# A minibinder on the strands and loops of a PemK/MazF toxin

The binder covers a patch of strands and loops in the second half of its target, a PemK/MazF family toxin from a type II toxin-antitoxin system of the Terrabacteria group. The surface is chemically mixed, with valine, proline, leucine and aromatic side chains lying among charged ones. The binder, 63 residues long, meets it with its own strands and loops.

The target sequence is: MSIDIGGVYRVDFPNRGGGELYGPHYAVVLSDIDPGDHTLLVAPITSKKPGRKYRGGITLNTHKYQHHPRYDKCFVYIRKIQEVDSKRLTFDKVPRLSSDGQPLYDRNGRNLFYKKYTKIYQLDDTDLALLRNKIKQVIPFDW

The starting design is: MKIFTKIEEEPLPEGLLLITAKDEKGREVKIFKVLKTGLYYYYYQEDLDSDIFNISKDIKILN

The two are predicted to dock like this:
Amino acid sequence: MSIDIGGVYRVDFPNRGGGELYGPHYAVVLSDIDPGDHTLLVAPITSKKPGRKYRGGITLNTHKYQHHPRYDKCFVYIRKIQEVDSKRLTFDKVPRLSSDGQPLYDRNGRNLFYKKYTKIYQLDDTDLALLRNKIKQVIPFDW
Amino acid sequence: MKIFTKIEEEPLPEGLLLITAKDEKGREVKIFKVLKTGLYYYYYQEDLDSDIFNISKDIKILN
């Protein structure tokens, strides 16, 4: 199963022992999964609390994507983009079967499966355009 | 025979039906029905890290 760029997934960010964001967060997927090392780039999402300043990212209206959100707005932290192993995303394991519906096994006798990553929602074209533009501001190369 | 109460279902490619359910103790389970054969694959969510599925034709799914 592929992963969708601009899709929002649940990620358990590793605690790297520094100031980096860690723990469970929704996150926007920014790249495909690298076939060589199984990593991808994600931007974490946090709830926007009233009276707090958030910089280096974009604001989303949570009611646009979620039925009963706890907060009206959330923040996609472009400044906090991380590389993560795809195993950090929430997924279901789906059994691989032969054409006649029989189980398939690896050489160690374990069932073969594939990962189906759990997409929470997809950013629409308006929010993707905002994200695209904000990336240029946060990473101030001559784009 | 295992008895599960369905929470939701989702069709998957290649003739599978994914059923999210709970057992009698409230444990979340992911069940994959092979539509062609009626065979079920399942695992408890708490055992996601396991590489082994439970395989059975002898389960009942309540709505």

Every structure and binding outcome here is a computer model's prediction, not a measurement. A script picks the edits, and each mutant is made from the running best and compared with it.

## The charged residues and the backbone at K93

What happens with E to P at position 10? In the binder's first strand, E10 forms a salt bridge with the target's K116. By the model, the mutant is less likely to bind, so the starting design remains the running best. No reliable bound structure emerges. Proline removes the negative charge and also lacks the backbone NH that strands use for pairing, so either the lost bridge or a disturbed strand could be responsible.

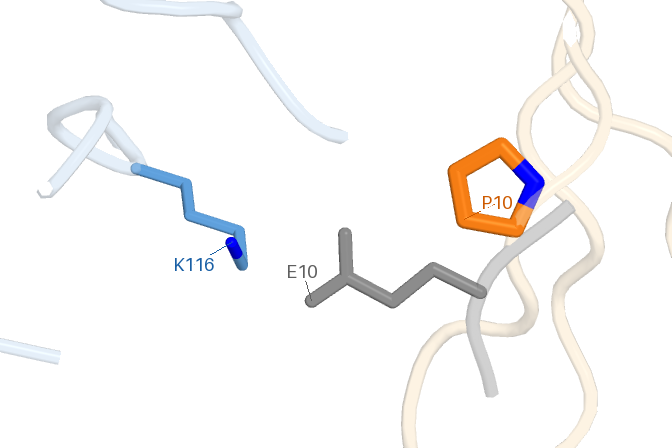
E to P at position 10 beside the target's K116, with the old side chain in gray, the new one in orange and target residues in blue. In every panel, a dashed line is a polar contact in that particular model; the text counts only contacts that most of the models share.

How does S to D at position 50 fare? The binder's S50 sits in a loop and hydrogen bonds through its backbone to the target's K93. The predicted chance of binding is about the same, and serine stays. D50 makes the same backbone bond, which probably explains why the side chain matters little.

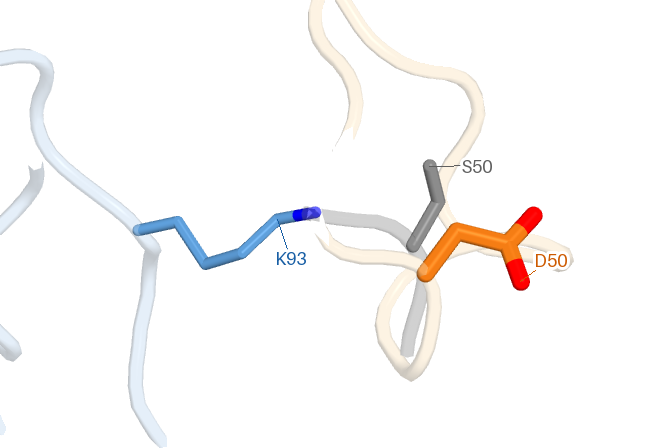
S to D at position 50, with the target's K93.

What about D to E at position 51, next door? The binder's D51 rests against the target's R110 and forms a salt bridge with it. The model finds the mutant about as likely to bind, and the edit is not kept. E51 retains the bridge but not the packing, so the longer acid seems to offer nothing extra.

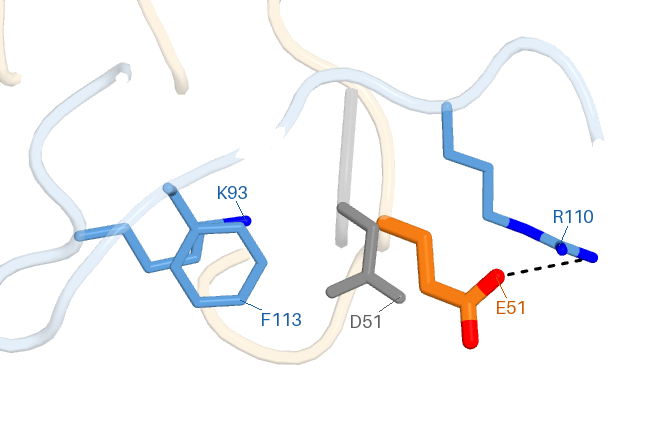
D to E at position 51, with the target's K93, R110 and F113.

And D to E at position 49? D49, in the same binder loop, has no lasting contact with the target. The prediction hardly moves, and the running best stands. E49 finds no partner either, as might be expected of a conservative swap away from the contact surface.

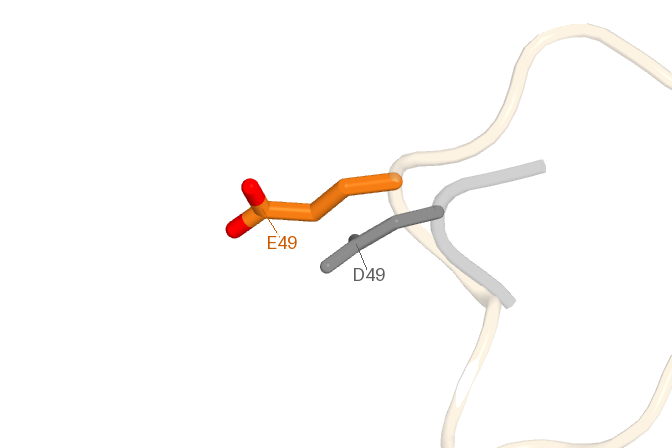
D to E at position 49, with no target residue near enough to draw.

## Along the binder's strands

Where does P to I at position 13 lead? P13, in the binder's first strand, lies against M1 at the target's N-terminus. This mutant is less likely to bind, by the model, and is dropped. I13 has no stable contact with the target. The lost touch may matter, or proline's ring may hold the local backbone in a shape that isoleucine does not.

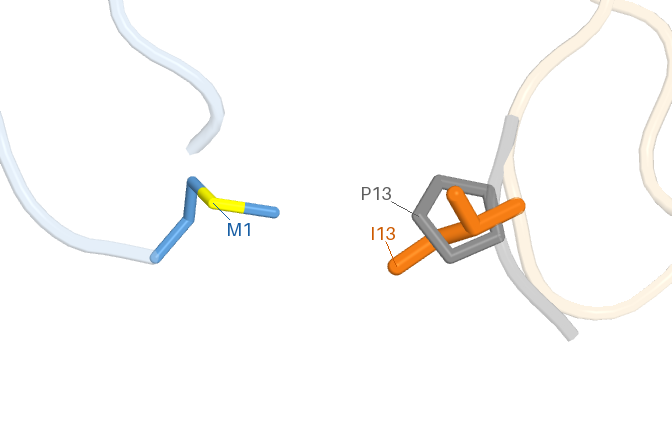
P to I at position 13, with the target's M1.

What does Y to K at position 43 do? From the binder's fourth strand, Y43 leans on the target's K93 and hydrogen bonds to its backbone. The model rates the mutant far less likely to bind, and tyrosine stays. It cannot place this binder on the target with confidence. Tyrosine offers both a flat face for the hydrocarbon part of K93 and a hydroxyl for its backbone. Lysine probably reproduces neither well, and it brings a positive charge near another.

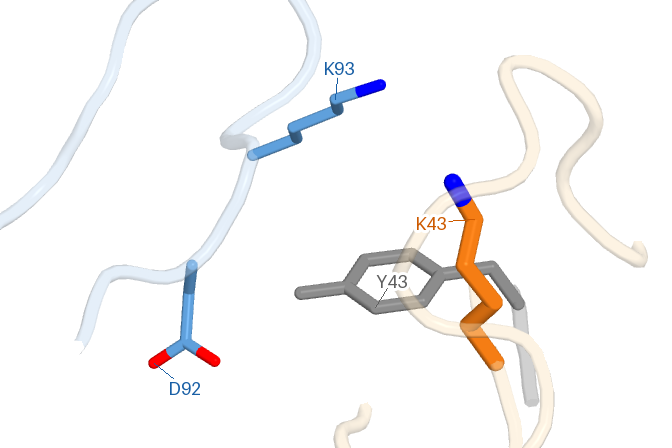
Y to K at position 43, with the target's D92 and K93.

How about K to R at position 30? K30, in the binder's third strand, both packs against the target's D92 and forms a salt bridge with it. Binding becomes less likely in the model, so the edit is discarded. R30 keeps the bridge but loses the packing, while the binder's Y43 gains a hydrogen bond to D92. Charge alone seems not to be enough here, and lysine's slimmer tip may fit better than arginine's broad one.

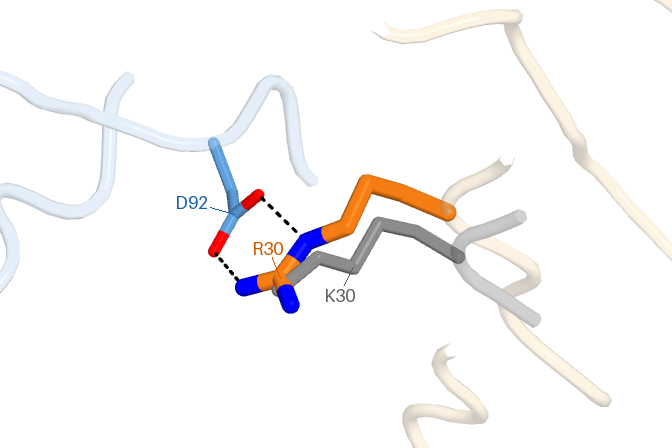
K to R at position 30, with the target's D92.

What comes of F to S at position 32? In that same strand, F32 spreads across the target's K93, V94 and P95. By the model, the mutant is about as likely to bind as the running best, which keeps its phenylalanine. S32 touches only P95, and the binder's F53 stops packing against the target's N111. The contacts do not explain why so much can be lost at no clear cost.

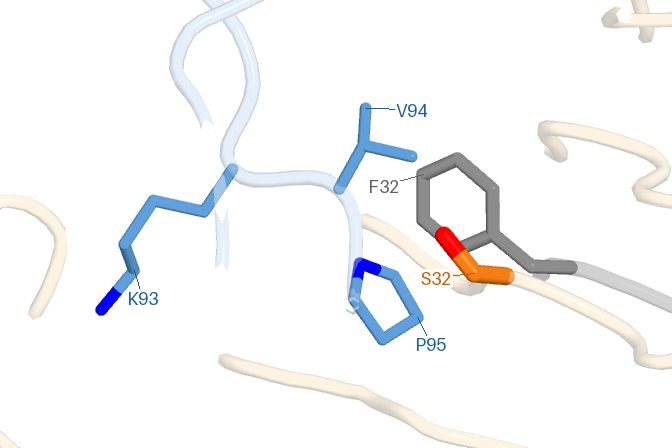
F to S at position 32, with the target's K93, V94 and P95.

What about L to F at position 18? L18, in the binder's second strand, only grazes the target's D92. The mutant is more likely to bind, by the model, and becomes the running best. F18 now rests against D92. The larger side chain probably fills space that leucine leaves open, a reminder that even a charged target residue offers surface to pack against.

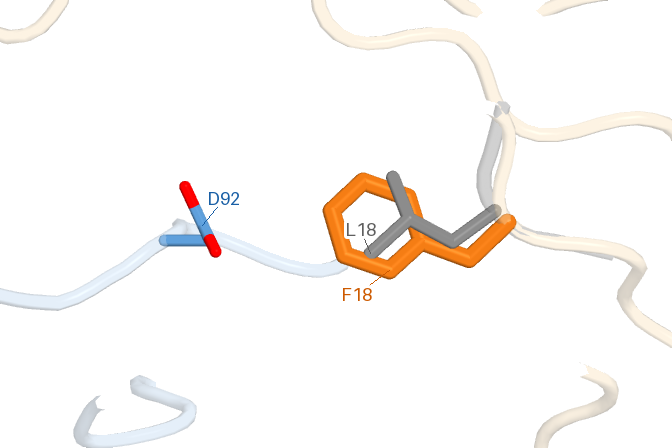
L to F at position 18, with the target's D92.

## Around R110

How does D to N at position 51 turn out? The binder's D51 pairs with the target's R110 and lies against it, and asparagine has nearly the same shape without the charge. The model sees no real difference in the likelihood of binding, so D51 stays. N51 loses the salt bridge but packs against both R110 and F113 of the target. With D, E and N all faring alike, this position appears to need neither one exact length nor a negative charge.

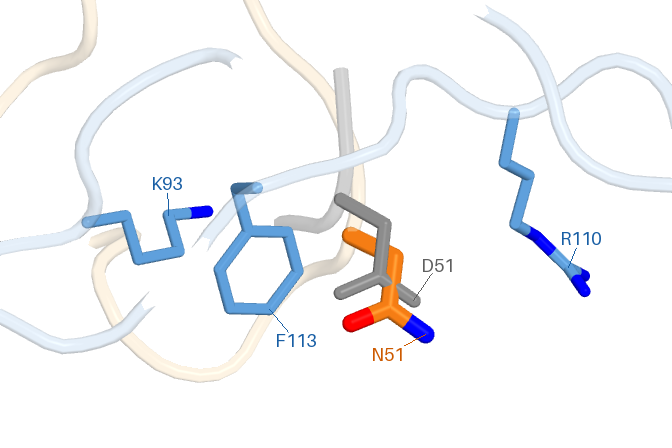
D to N at position 51, with the target's K93, R110 and F113.

## The surface around P95 and L97

What happens with L to Q at position 16? L16, in the binder's second strand, sits against the target's L97. The model makes this mutant less likely to bind, and it is set aside. Q16 still touches L97 and adds a hydrogen bond to the backbone of the target's P95, while the binder's E14 gains one to the backbone of L97. The new bonds apparently do not make up for replacing a leucine-to-leucine contact. A polar group must shed water to enter an interface, so an added hydrogen bond need not be a net gain.

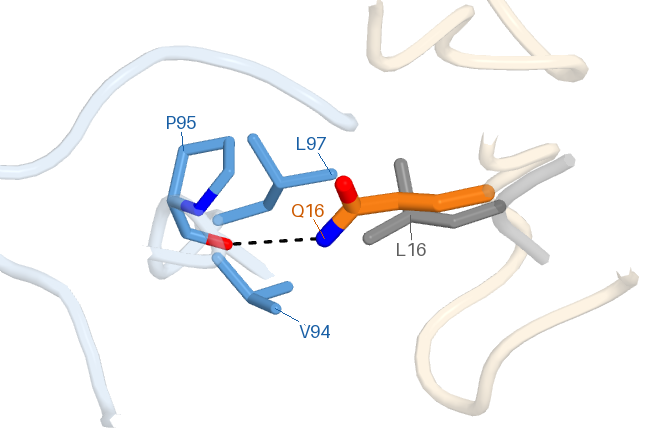
L to Q at position 16, with the target's V94, P95 and L97.

And Y to L at position 41? From the binder's fourth strand, Y41 reaches the target's P95, L97 and P103. Binding is more likely, by the model, so this mutant takes over as the running best, carrying both F18 and L41. Leucine keeps the contacts with P95 and P103 and gives up L97. That shorter reach does not itself explain the gain, but a compact, wholly nonpolar side chain may settle against the prolines more easily than tyrosine.

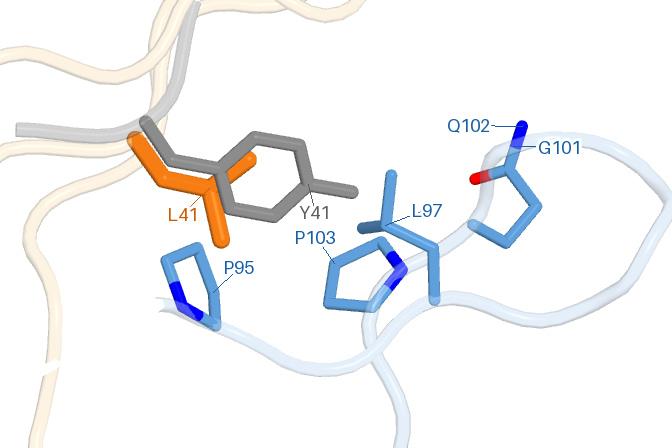
Y to L at position 41, with the target's P95, L97, G101, Q102 and P103.

## Beside D92 and F113

What does F to G at position 18 do? The binder's F18 lies against the target's D92. The mutant is far less likely to bind in the model, and F18 stays. No trustworthy bound arrangement is found. The order at this position, F above L and G far below F, suggests that bulk helps. Glycine also tends to destabilize strands, so part of the cost may fall on the binder's own fold.

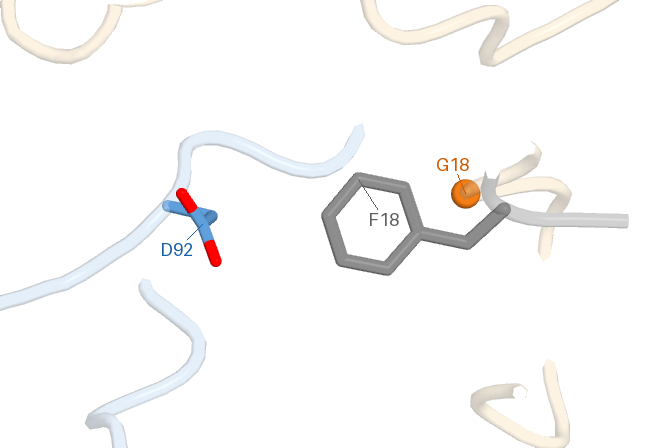
F to G at position 18, with the mutant laid onto the earlier design's pose beside the target's D92.

How does F to V at position 53 fare? From a binder loop, F53 contacts the target's K93, P95, N111 and F113, and its backbone hydrogen bonds to N111. The predicted likelihood of binding falls, and the edit is not carried forward. V53 keeps the backbone bond and the packing against N111 and F113, but no longer reaches K93 or P95.

Other contacts shift too. The binder's D51 gains a salt bridge to K93 and its I52 meets R110, while its F32 loses K93 and its T37 loses the target's G101. Valine is probably too short to span the site as the aromatic ring does.

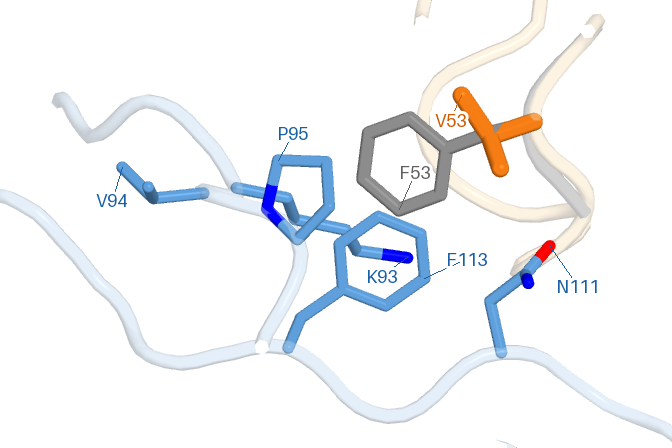
F to V at position 53, with the target's K93, V94, P95, N111 and F113.

## The rim near P103

What about I to M at position 55? In the running best, I55 of the binder's fifth strand only brushes the target's P103 and Y105. By the model, the chance of binding is essentially unchanged, and isoleucine stays. M55 brushes the same residues just as lightly, so its extra length seems to find no use.

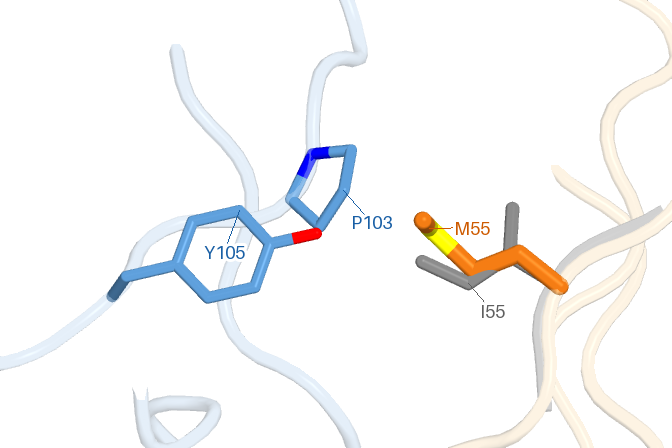
I to M at position 55, with the target's P103 and Y105.

Where does N to K at position 54 lead? N54, also in the binder's fifth strand, makes no consistent contact with the target. The mutant comes out about as likely to bind in the model and is not adopted. K54 stays clear of the target too. Elsewhere, the binder's D51 trades its salt bridge with R110 for packing against F113, and its L39 loses touch with P103, which suggests that neither lost contact is essential.

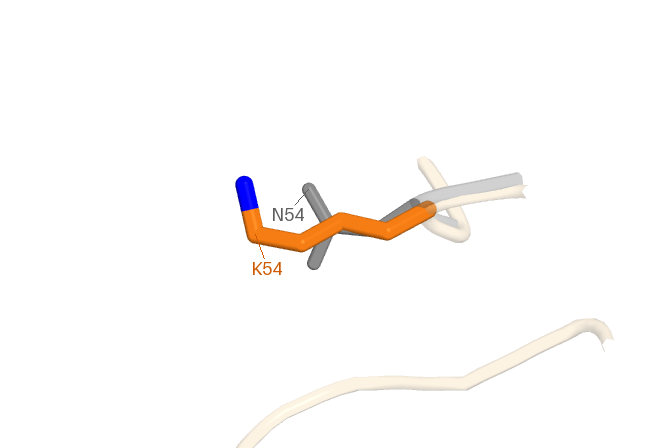
N to K at position 54, with no target residue near enough to draw.

And L to M at position 39? L39, in the binder's fourth strand, rests on the target's P103. The model judges binding about equally likely, so leucine remains. M39 has no persistent contact with the target, again suggesting that this touch on P103 contributes little.

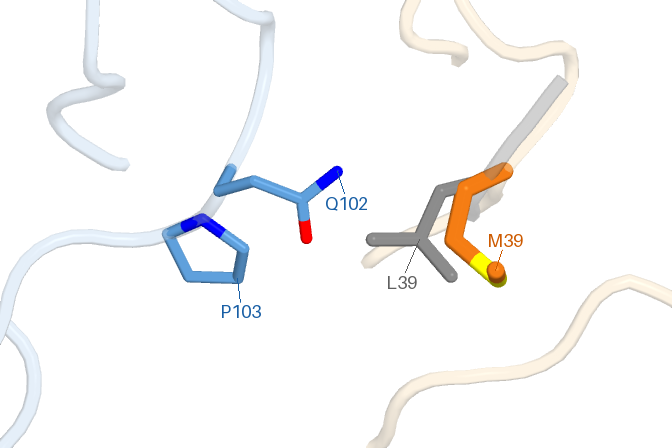
L to M at position 39, with the target's Q102 and P103.

## The whole interface

The best design overall carries two edits, L to F at position 18 and Y to L at position 41. By the model, it is far more likely to bind than the starting design, and its interface is predicted with confidence.

Its sequence is: MKIFTKIEEEPLPEGLLFITAKDEKGREVKIFKVLKTGLYLYYYQEDLDSDIFNISKDIKILN

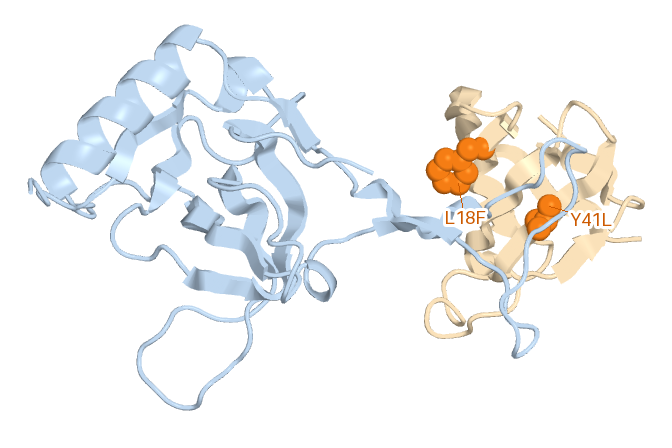
The whole final complex, with the target in pale blue, the binder in pale orange and the side chains that differ from the start as orange spheres.

The predictions favor a binder that fits closely along the target's stretch from D92 to L97 and reaches out to P103 and F113. At the target's D92, they favor a bulky ring at binder position 18 and lysine rather than arginine at 30. At K93 they favor tyrosine at 43, with its bond to the backbone, and a phenylalanine at 53 that spans from K93 and P95 to N111 and F113. The nonpolar surface prefers leucines in the model, at 16 against L97 and at 41 against P95 and P103. In the binder's first strand, E10 opposite K116 and P13 are worth keeping, though each was tested against only one alternative.

Binder positions 32, 39, 49, 50, 51, 54 and 55 tolerate the edits tried, with no predicted gain. The predictions argue most strongly against glycine at 18 and lysine at 43, and also against proline at 10, isoleucine at 13, glutamine at 16 and valine at 53. On this surface, they tend to favor a side chain that fits its space over one that simply makes more contacts.